Minibinder substitutions against a Pseudoalteromonas metallohydrolase

The binder covered a helical patch bearing tyrosine, arginine and methionine, along with nearby loops and the N-terminus, on a D-Ala-D-Ala carboxypeptidase family metallohydrolase from Pseudoalteromonas. All structures and changes in binding described here were computed, not measured.

Target sequence: MTEPSTKDFKAVELRCKCAECDRQVPNECDPYALRMLQTLRTRVGVPLVLNSAYRCANHPDEAKKEKPGTHHKGVAFDIRVPYGRLRMRIIEEALKLGAKGFGFGKTFLHIDFRMQNEATSWDYN

Starting binder: MKFTKEDKELIEEFKKQYKELIKLYKEDGEDSSDAGRFEKHFARRVAFARGKELGEEIVKQAIKELQ

Each mutant was made from the parent, meaning the best design up to that point. Substitutions always refer to the binder.

1. Q17→Y replaced a helix 1 glutamine that rested against target Y32. The substitution was predicted to diminish binding and was dropped. The mutant could not be placed reliably on the target; possibly a ring was too bulky beside Y32.

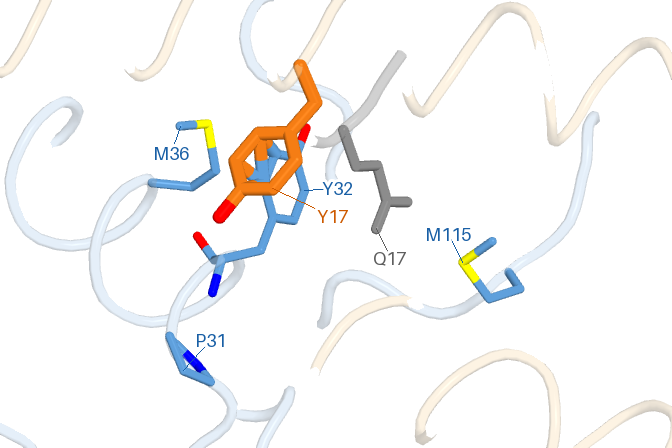
Q17→Y, with the old side chain in gray, the new one in orange, and target P31, Y32, M36 and M115 in blue. Only one of the repeated predictions is pictured each time, with dashes for its possible hydrogen bonds; some don't hold up in repeat predictions, and the text doesn't count them.

2. E20→R and R37→H altered a helix 1 contact with target Y32 and a helix 2 contact with target M1, P4 and P31. The pair was predicted to be tolerated, with about the same binding, and the parent was retained. R20 kept target Y32, reached M36 and hydrogen-bonded to the L97 backbone, while H37 lost target P4. Gains and losses may have cancelled.

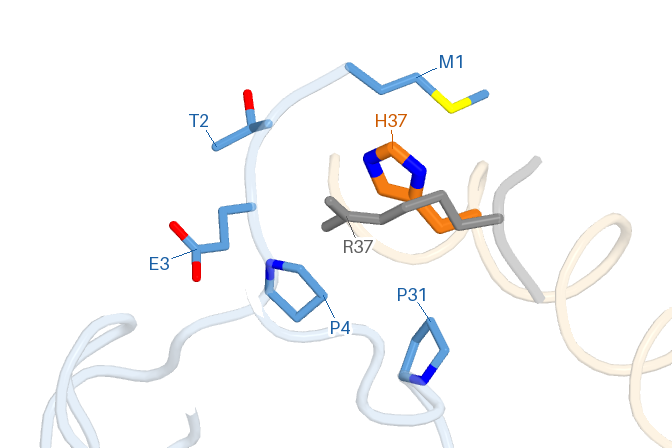
R37→H beside target M1, P4 and P31.

3. Q17→L, E30→F and F48→Q changed, respectively, the neighbor of target Y32, a loop residue salt-bridged to target R35, and a helix 2 ring lying on target P68 and K73. Together they were predicted to be damaging and were discarded. No dependable bound structure emerged, and any of the three could have been responsible.

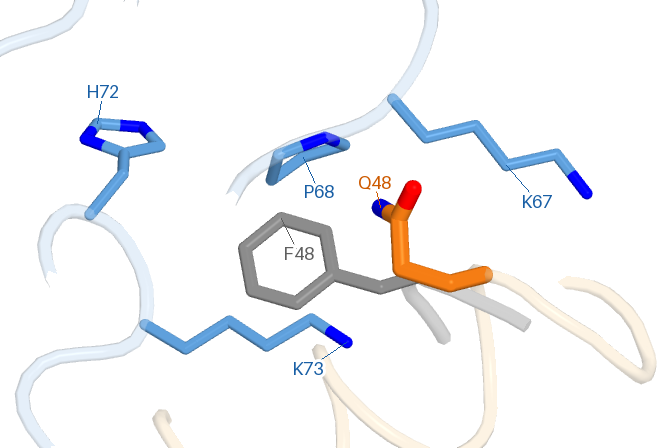
F48→Q near target P68, H72 and K73.

4. Q17→F put phenylalanine in place of the glutamine against target Y32. Predicted binding diminished, so glutamine stayed. The binder's placement was uncertain, but the tyrosine, leucine and phenylalanine mutants together suggested that this site suited a flexible polar side chain better than a hydrophobic one.

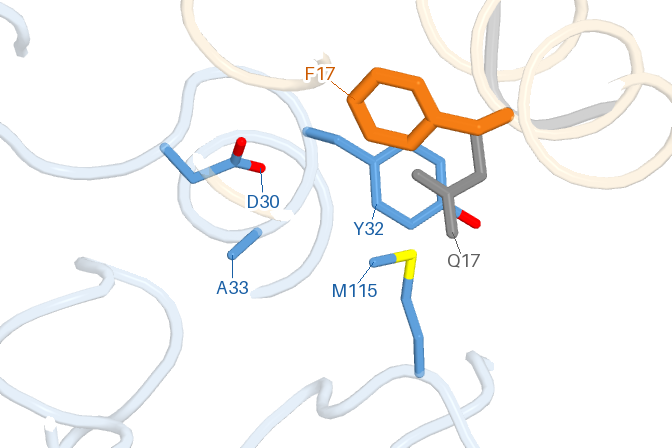
Q17→F, overlaid on the parent's pose, near target D30, Y32 and M115.

5. L24→F enlarged a helix 1 residue that lay against target R35 and M36. This was predicted to boost binding, and the mutant became the parent. The ring kept both contacts and extended to target T39 and L97, probably covering more nonpolar surface. Nearby, binder E20 gained a hydrogen bond to target Y32, while binder L21 lost touch with that ring.

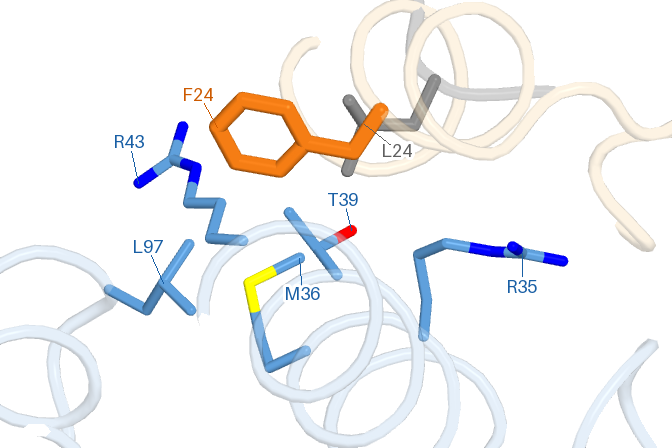
L24→F among target R35, M36, T39 and L97.

6. F24→S removed that phenylalanine, Y25→D replaced its neighbor against target R35, and D34→G changed a helix 2 residue that grazed target P31. The combination was predicted to be severely damaging and was not kept. No reliable complex was obtained. Losing two aromatic side chains was a plausible cause, though glycine may also have loosened helix 2.

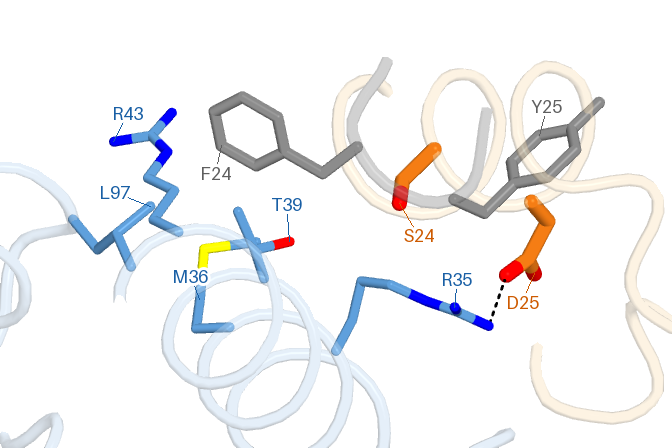
F24→S and Y25→D facing target R35, M36, T39 and L97.

7. R37→Y exchanged the arginine lying across target M1, P4 and P31 for an aromatic residue. It was predicted to diminish binding sharply, leaving the parent in place. With the binder's position unresolved, contacts offered no explanation; the rigid ring may have fitted poorly among this parent's side chains.

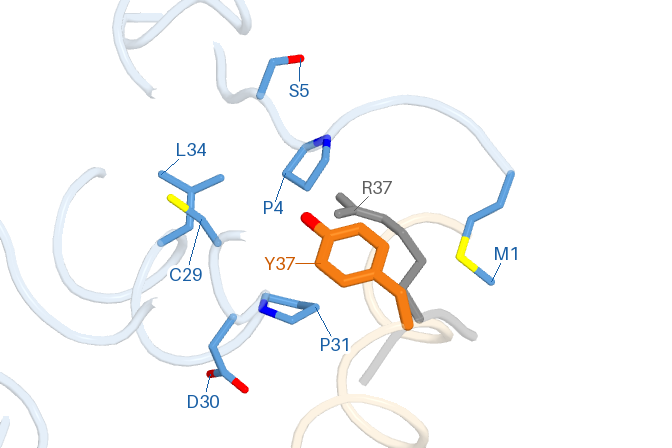
R37→Y, superposed on the parent's pose, with target M1, P4 and P31.

8. L10→V shortened a helix 1 residue that skimmed target M115, while R37→E and K40→M replaced two basic residues touching target M1, the first also meeting P4 and P31. Greatly diminished binding was predicted, and the mutant was set aside. It had no trustworthy placement. A more negative helix 2 might have been repelled by target E28 and D30, but the substitutions were not separated.

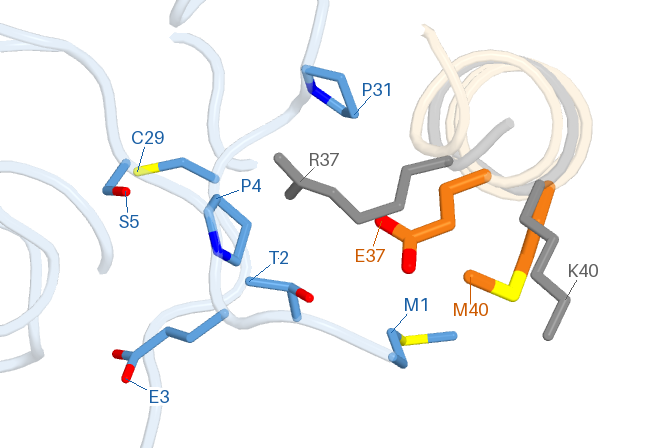
R37→E and K40→M near target M1, T2, P4 and P31.

9. D34→L made a helix 2 position at the edge of target P31 hydrophobic. The change was predicted to be damaging, and the parent stood. The modelled complex was too uncertain to show why.

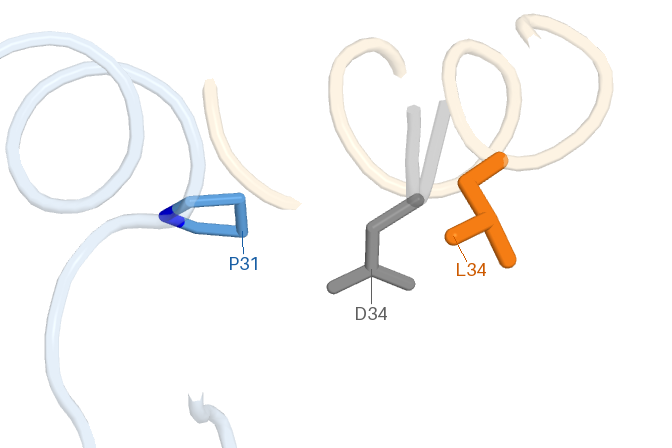
D34→L next to target P31.

10. D34→L was paired with H41→S, which shrank a helix 2 residue lying on target D30 and P31. The pair was predicted to be advantageous and was carried forward. L34 met target T2 and S41 hydrogen-bonded to target D30, although binder F24 lost target T39 and L97. Only the serine distinguished this mutant from the previous one, so it made the difference when L34 was present, probably because a small hydroxyl suited the target's carboxylate.

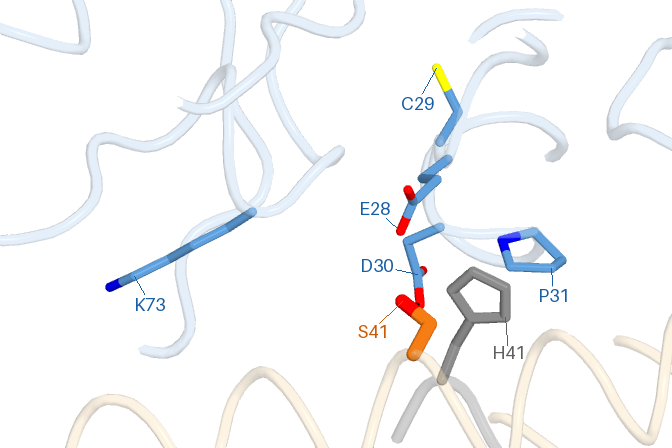
H41→S beside target E28, D30 and P31.

11. E30→I replaced the binder's loop glutamate, which in this parent only brushed target S5. It was predicted to diminish binding and was not adopted. I30 made no lasting target contact, while binder L34 gained target P31. These contacts did not explain the decline.

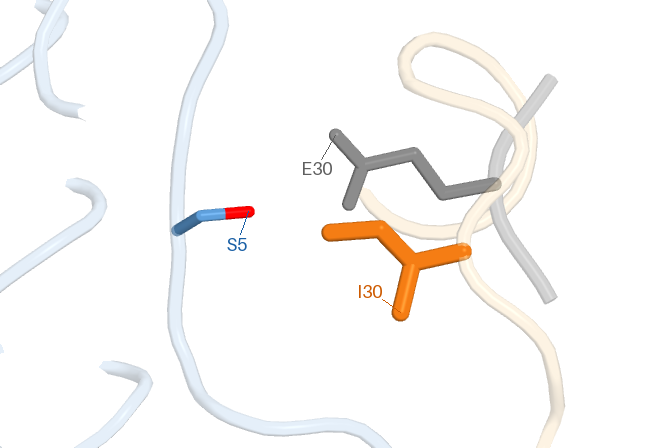
E30→I near target S5.

12. G36→Y added a large side chain where helix 2 had scarcely reached target M1. Binding was predicted to diminish, so glycine remained. The tyrosine did settle against M1, but contact with a probably mobile chain end may have been worth too little to offset the added bulk.

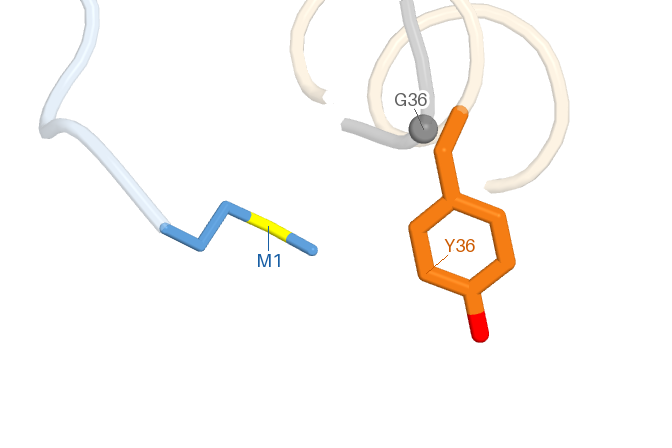
G36→Y alongside target M1.

13. S32→E and A35→L changed helix 2 residues with no stable target contact, and R37→Y replaced an arginine that touched target M1, T2 and P4 and hydrogen-bonded to the T2 backbone. The trio was predicted to boost binding and gave the next parent. Y37 lay on target M1, P4 and P31, while binder E32 and L35 stayed off the target. Binder R44 gained a salt bridge to target E28, and binder R45 reached target M115. Given mutant 7, the tyrosine apparently depended on its surroundings, whether its two companions or the inherited L34 and S41.

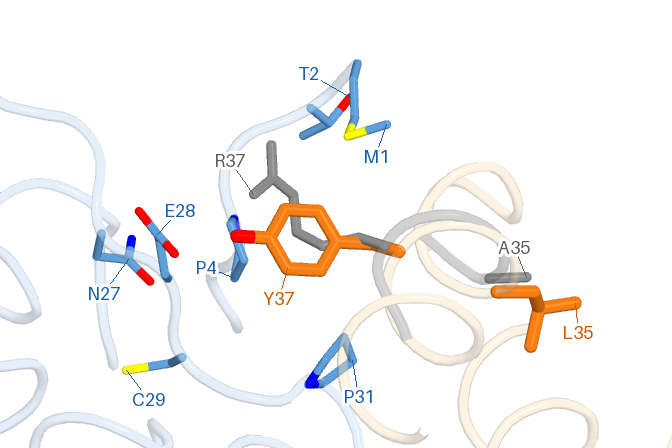
R37→Y and A35→L with target M1, P4, N27 and P31.

14. E13→L replaced a helix 1 glutamate that had no persistent partner on the target. The substitution was predicted to be advantageous and was kept. L13 made only glancing contact with target M115, so the benefit may have come from a less charged environment for that methionine or from a steadier helix.

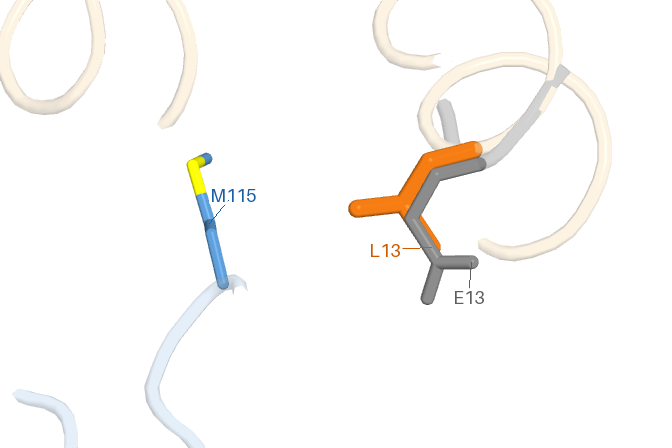
E13→L near target M115.

15. S33→N, F38→H and F42→W all fell in helix 2. S33 had brushed target M1 and T2, F38 had covered target D30, P31 and Y32, and F42 had rested on target M115. The set was predicted to be highly damaging and was rejected. H38 only grazed its three partners, N33 brushed target T2, and W42 kept target M115. Binder Y37 also lost a hydrogen bond to the target N27 backbone. Looser packing at binder position 38 was a likely contributor, though it was not tested alone.

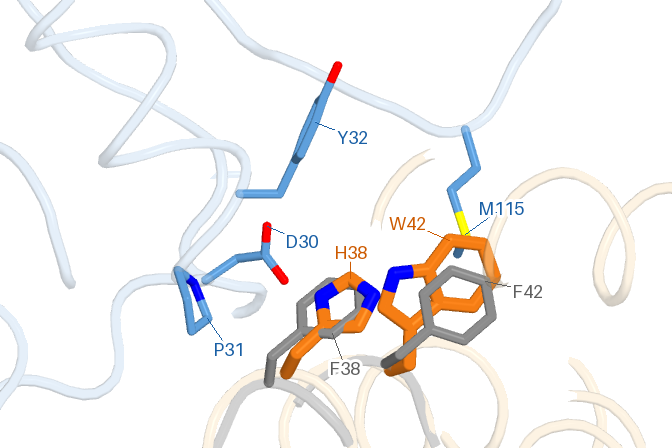
F38→H and F42→W facing target D30, P31, Y32 and M115.

16. F24→L, L34→D and S41→H restored three starting residues. F24 had touched target R35 and M36, L34 had touched target T2 and P4, and S41 had hydrogen-bonded to target D30. The reversal was predicted to diminish binding greatly, and the parent was unchanged. L24 held the same partners, but D34 merely skimmed target S5, and H41 lay on target E28, D30 and P31 without the hydrogen bond. Binder Y37 again lost its bond to target N27, suggesting a poorer fit along helix 2.

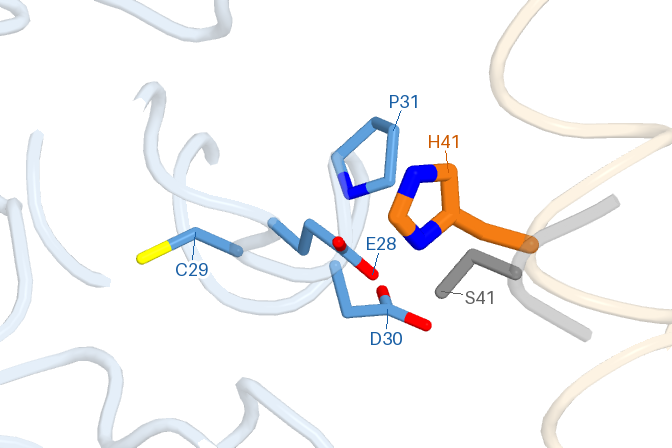
S41→H beside target E28, D30 and P31.

17. I22→K in helix 1 and A47→G in helix 2 changed residues without steady target contacts, while E30→I removed a loop glutamate that in this parent was salt-bridged to target R35. Together they were predicted to boost binding, and all were kept. None of the new residues engaged the target consistently, but binder V46 gained contact with target M115. Since E30→I alone had been unfavorable in an earlier parent, the effect was probably indirect and dependent on context.

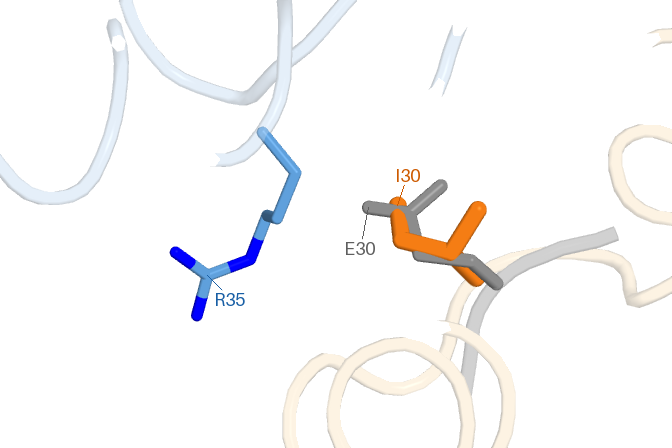
E30→I near target R35.

Mutant 17 was the best design overall, with a confidently modelled interface and predicted binding far better than that of the starting binder. It carried E13→L, I22→K, L24→F, E30→I, S32→E, D34→L, A35→L, R37→Y, H41→S and A47→G.

Final binder: MKFTKEDKELIELFKKQYKELKKFYKEDGIDESLLGYFEKSFARRVGFARGKELGEEIVKQAIKELQ

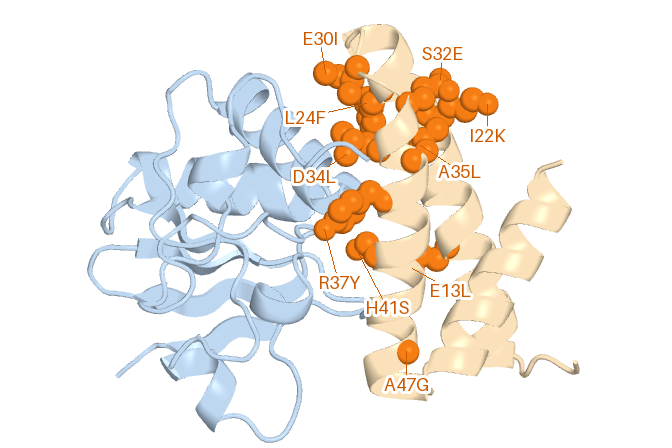
The final complex, with the target in pale blue, the binder in pale orange and side chains that differ from the start as orange spheres.

On binder helix 1, the predictions favored polar Q17 beside target Y32 and aromatic F24 over target R35 and M36. Binder E20 and L21 also met target Y32, binder D28 paired with target R35, and leucine was preferred to glutamate at binder position 13.

On helix 2, they favored designs with F38 across target D30, P31 and Y32, and with a small hydrogen-bonding S41 at target D30. Binder R44 and R45 supplied positive charge for target E28 and D30, nonpolar F42 and V46 met target M115, and F48 covered target P68, H72 and K73. Binder L34 and Y37 lay against the target's N-terminus but, like I30, were favored only in combination with other substitutions.

The predictions argued against aromatic residues at binder position 17 and tyrosine at 36. They also disfavored combinations that stripped the rings from binder positions 24 and 25, made 38 polar, or removed the positive charges at 37 and 40 while adding an acid.